# Reading a minibinder's interface with an archaeal UPF0248 protein

The starting design is a 79-residue minibinder that lays its first and third helices against the archaeal UPF0248 protein A3K67_00375.

Target sequence: MVYPRDVLNRLRWTEGESLDEAVVWYVHRGAPGDLARIRGSEIKELGRGFFEITDASIPYHRVRRIEYRGKVIFERGRQG

Starting design: SKEQERLEEAAPYVMMEAYFAVDAGDYDRARELIEELKRLVRNVRFPRKELEVFREAIVEIREELAEAIRRAEEEALLQ

Here is the predicted structure of the unmutated complex.
Amino acid sequence: MVYPRDVLNRLRWTEGESLDEAVVWYVHRGAPGDLARIRGSEIKELGRGFFEITDASIPYHRVRRIEYRGKVIFERGRQG
Amino acid sequence: SKEQERLEEAAPYVMMEAYFAVDAGDYDRARELIEELKRLVRNVRFPRKELEVFREAIVEIREELAEAIRRAEEEALLQ
Repeated sequence: MVYPRDVLNRLRWTEGESLDEAVVWYVHRGAPGDLARIRGSEIKELGRGFFEITDASIPYHRVRRIEYRGKVIFERGRQG
Repeated sequence: SKEQERLEEAAPYVMMEAYFAVDAGDYDRARELIEELKRLVRNVRFPRKELEVFREAIVEIREELAEAIRRAEEEALLQ
């Protein structure tokens, strides 16, 4: 099973990859379509159950999709 | 303690596995994982913010599971 924290940490620590280039889509009540987007460069800390951005903590279970260099590398509803 | 640290690290994976089980239609597995997450929430001391995440997740996974089962039952009746 692929967990969003592990995907983001992989981008952060793998040579040739960069967390800053990730695009993270998550459920956010009140946003258009109840979906918000941030860039990996906005992430301040990768916690155990959530990650931190400037004004919010985003639980990993709210993450719907992670895109990297034009590819989807995590998506809810995929196998596993 | 080391056991508490292990359980704290396991909890987010139990949570995500439960969501994935619902997505996959493995409803028995989803129920097992929900119960495991509930046990962790009762028995492990999490920082307050993590605890809120896991409690919210339990509610949501149960709702998604119930909806998924209703849809599966409705589809079976149409066949």

Helix 1 runs from target R48, across the target's N-terminal residues and H61, to its R76. Helix 3 covers target F50 and P59 and pairs glutamates with target arginines. All structures are computed, and each effect comes from comparing modelled interfaces rather than from measurement. Every candidate is made from, and judged against, the best design so far, called the working design.

## Around the target's N-terminus

Would you expect E17N to destabilise the complex?

Prediction: No, the complex is likely stabilised, and by a lot. In helix 1, the glutamate rests against target M1, whereas asparagine packs against target Y3 and hydrogen-bonds to it. A short, neutral amide seems to suit this spot. E17N enters the working design.

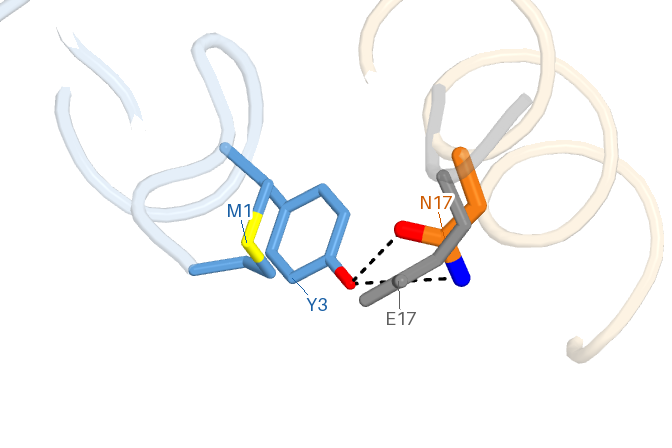
E17N beside target M1 and Y3, with the old side chain gray, the new one orange and target residues blue. These views use one predicted model apiece and draw its polar contacts as dashes; some don't hold up in repeat predictions, and the text doesn't count them.

Is F20S a gain-of-affinity edit?

Prediction: No, expected affinity falls sharply. The phenylalanine lies against target M1, Y3, F74 and Q79, while serine only grazes Q79. Binder N17 also loses its hydrogen bond. Serine is probably too small and polar to cover this largely hydrophobic patch.

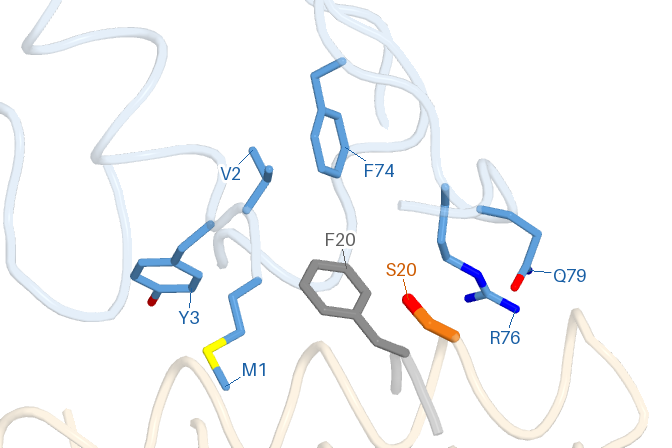
F20S with target M1, V2, Y3, F74, R76 and Q79.

What does Y13N+E60L do to the interaction with the target?

Prediction: It loosens the modelled interaction greatly. Before the edits, binder Y13 touches target Y3 and hydrogen-bonds to D6, while binder E60, in helix 3, bonds with target H61 and R62. Neither replacement can be placed reliably, and the loss cannot be assigned to either edit alone.

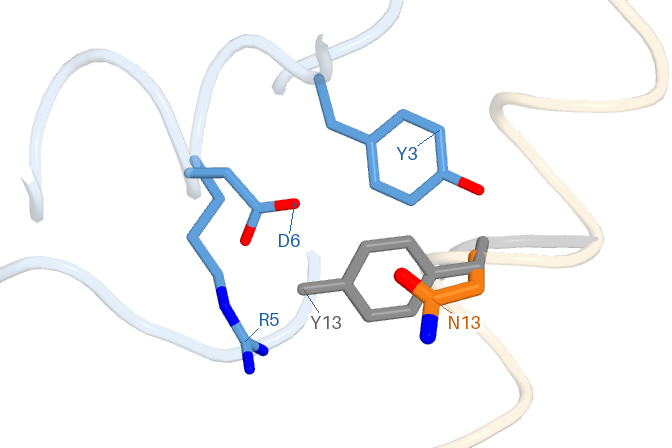
Y13N with target Y3, R5 and D6.

Suppose M16E were introduced into the binder. What would happen to its binding?

Prediction: It would probably weaken severely. Methionine nestles among target Y3, P4, Y60 and H61. Glutamate gives up P4 but gains a hydrogen bond to the target's H61 backbone and a salt bridge to R76. Meanwhile, binder F20 loses target F74, and binder D23 loses target G77. Burying a charge and disturbing these neighbours may cost more than the new bonds return.

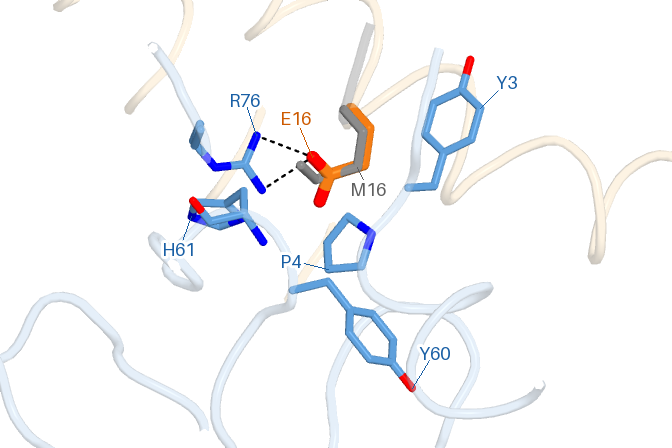
M16E with target Y3, P4, Y60, H61 and R76.

Does E8Y+N17F weaken or strengthen the association?

Prediction: It weakens the computed association markedly. At binder position 8, tyrosine still touches target R48 but forfeits the glutamate's salt bridge. At 17, phenylalanine loses target Y3 and finds no lasting partner. The bridge from binder E9 to target R5 also goes. This pair alone cannot show which edit matters more.

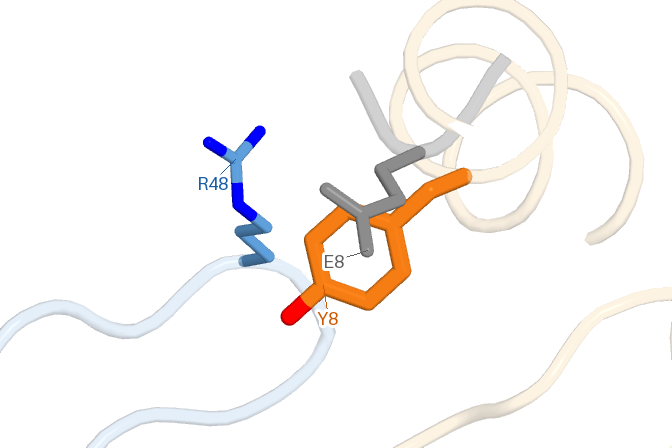
E8Y with target R48.

Is binding preserved, improved or reduced following N17F alone?

Prediction: Expected binding is greatly reduced, so this edit does harm even without E8Y. Phenylalanine cannot reproduce the asparagine's hydrogen bond to target Y3, which is a plausible cause, though the modelled placement is too uncertain to show new contacts.

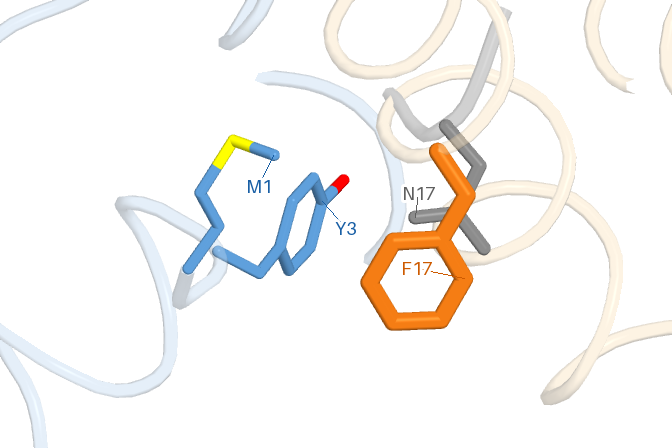
N17F with target M1 and Y3.

## Target H61 and the neighbouring arginines

Would you expect E60Y to destabilise the complex?

Prediction: Yes, the complex is likely much less stable. Binder E60 hydrogen-bonds to target H61 and forms a salt bridge with R62. Tyrosine leans on H61 and hydrogen-bonds to target R64 instead, apparently a poor exchange for the charge pair.

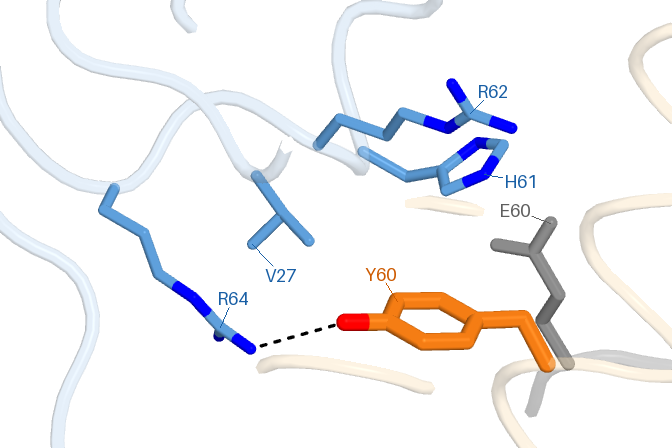
E60Y with target V27, H61, R62 and R64.

Does Y19L bring a gain in affinity?

Prediction: Yes, modelled affinity improves. In helix 1, leucine keeps the tyrosine's packing against target H61 and R76 while dropping its hydrogen bond to H61. The smaller side chain may fit more easily, but the contacts do not explain the gain. Y19L joins the working design.

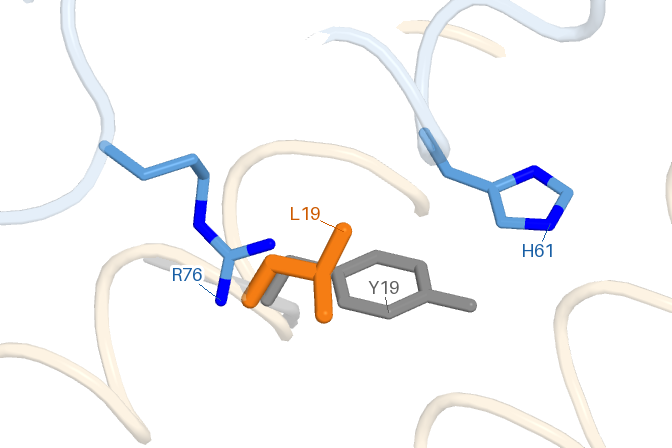
Y19L with target H61 and R76.

What does E64D do to the interaction?

Prediction: It likely loosens it. From helix 3, the glutamate forms salt bridges with target R64 and R76, while aspartate holds no consistent contact. The charge is the same but the side chain is one carbon shorter, so reach appears to matter.

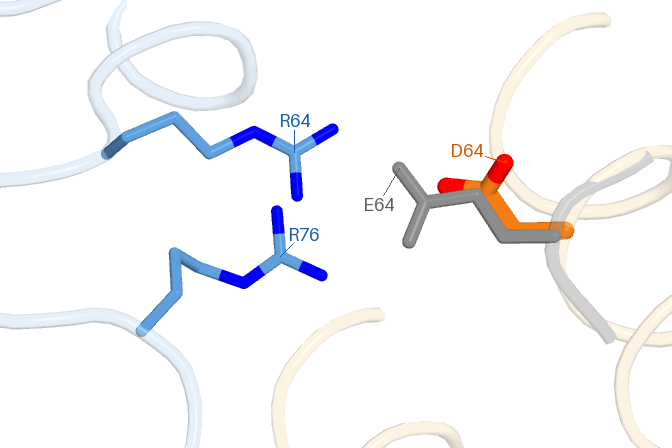
E64D with target R64 and R76.

Suppose the binder carried E56D. How would its binding respond?

Prediction: Probably with little change at all. Shortening this helix 3 residue removes its salt bridge to target R62 and puts nothing in its place. That bridge seems dispensable, perhaps because binder E60 also pairs with R62. The working design keeps E56.

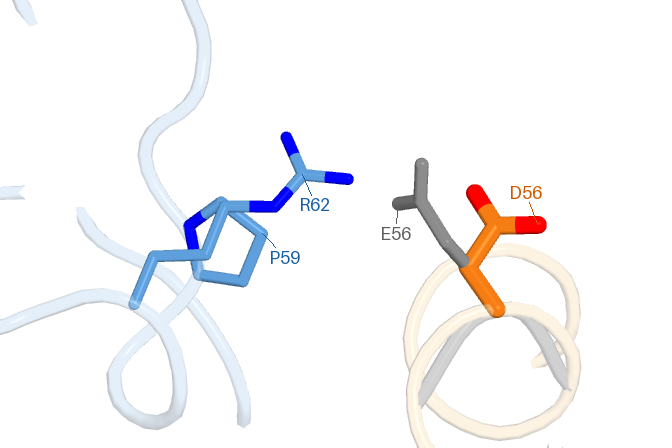
E56D with target P59 and R62.

Does E60D weaken or strengthen the association?

Prediction: It is expected to do neither. Aspartate retains the glutamate's packing and hydrogen bond with target H61, along with the salt bridge to R62. Either acid apparently reaches from here, and the working design keeps E60.

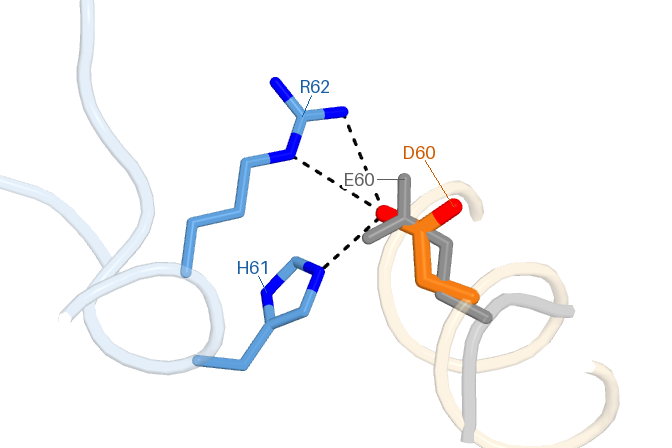
E60D with target H61 and R62.

## The middle of helix 1

Is binding preserved, improved or reduced following M16Y?

Prediction: Computed binding is sharply reduced. Like methionine, tyrosine touches target Y3, P4 and Y60, but it loses H61. Taken with M16E, this suggests a site that prefers a side chain both flexible and nonpolar.

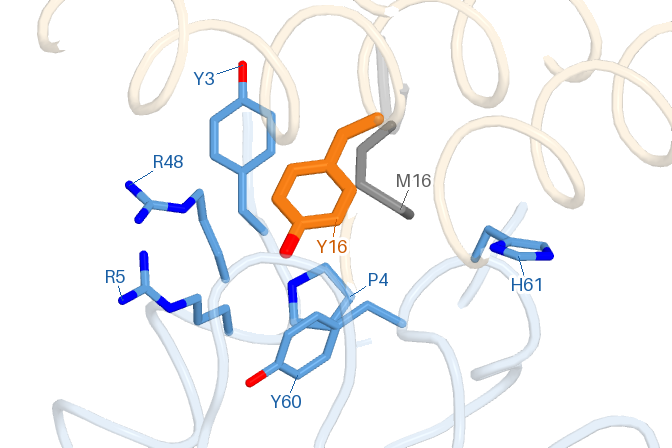
M16Y with target Y3, P4, R5, R48, Y60 and H61.

Would you expect N17Y to destabilise the complex?

Prediction: Yes, likely by a wide margin. Tyrosine trades the asparagine's hold on target Y3 for contact with M1. Elsewhere, binder E9, M16 and V53 lose target R5, H61 and G49, respectively. Glutamate, phenylalanine and tyrosine all trail asparagine, consistent with a need for a compact partner for target Y3.

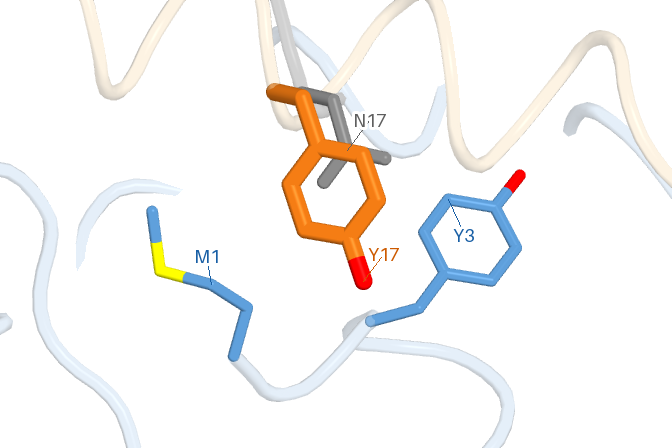
N17Y with target M1 and Y3.

## Target R48 and the rim of the site

Is E8I a gain-of-affinity edit?

Prediction: No, expected affinity is about the same. Isoleucine stays against target R48 without the glutamate's salt bridge, and binder E9 adds packing on that arginine, possibly compensating. The edit is not carried forward.

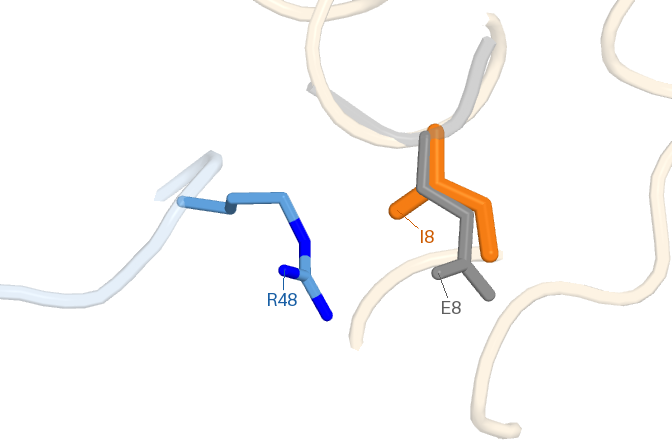
E8I with target R48.

What does E8Q+M15T do to the interaction?

Prediction: It tightens the modelled interaction. Glutamine keeps the packing against target R48 and replaces the salt bridge with a hydrogen bond. Threonine touches target H61, as methionine does. Binder M16 loses target Y60, and binder E60 no longer packs against H61. These contacts offer no clear explanation, and neither edit can take sole credit. Both enter the working design.

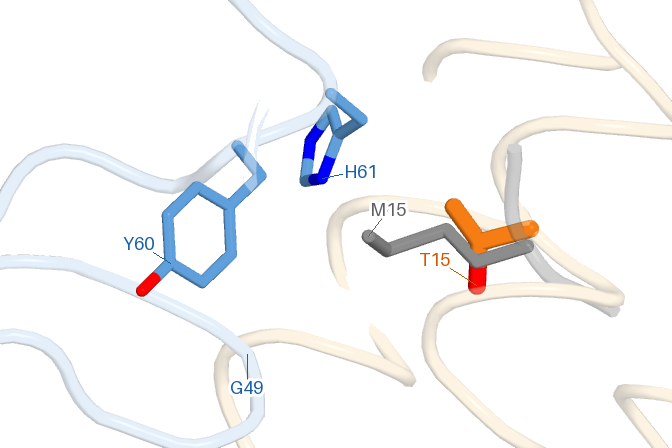
M15T with target G49, Y60 and H61.

Suppose D23K+K49Q were introduced. What would happen to binding?

Prediction: It would probably weaken. In helix 1, D23 pairs with target R76 and hydrogen-bonds to the backbone of G77; lysine keeps neither contact. In helix 3, glutamine preserves K49's packing against target F50 and hydrogen bond to S57. Binder F20 also loses target Q79. Placing a positive charge near an arginine is the likelier cause, although the edits are not tested separately.

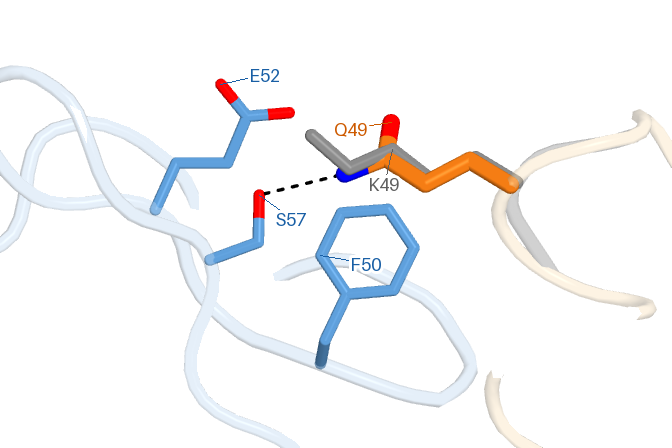
K49Q with target F50, E52 and S57.

## The whole interface

The best design overall carries E8Q+M15T+E17N+Y19L. It is predicted to bind far better than the start, with a confidently modelled interface.

Final design: SKEQERLQEAAPYVTMNALFAVDAGDYDRARELIEELKRLVRNVRFPRKELEVFREAIVEIREELAEAIRRAEEEALLQ

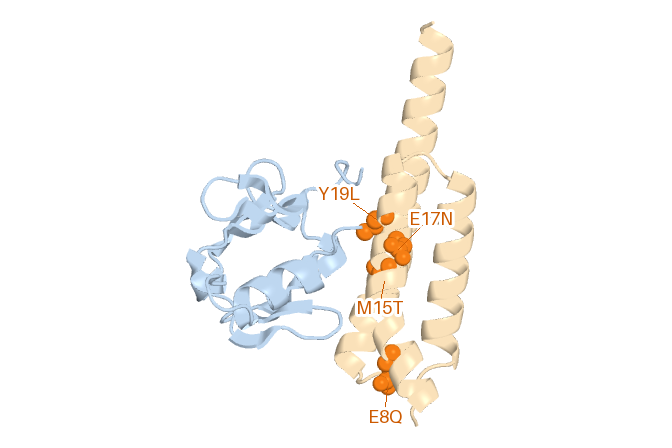
The final complex, with the target pale blue, the binder pale orange and side chains that differ from the start as orange spheres.

In binder helix 1, the predictions favor flexible, nonpolar methionine at 16, asparagine at 17 to hydrogen-bond with target Y3, and phenylalanine at 20 to cover target M1, Y3 and F74. They prefer leucine to tyrosine at 19, and favor glutamine at 8 with threonine at 15 as a pair. Position 8 does not appear to need a charge.

Facing the target's arginines from helix 3, they favor either acid at binder position 60 and the longer glutamate at 64, while 56 tolerates shortening. Binder Y13 and D23 look worth keeping, though that evidence comes only from paired edits. The predictions argue against glutamate or tyrosine at 16, aromatic rings at 17, a small polar residue at 20, and trading the acid at 60 for tyrosine.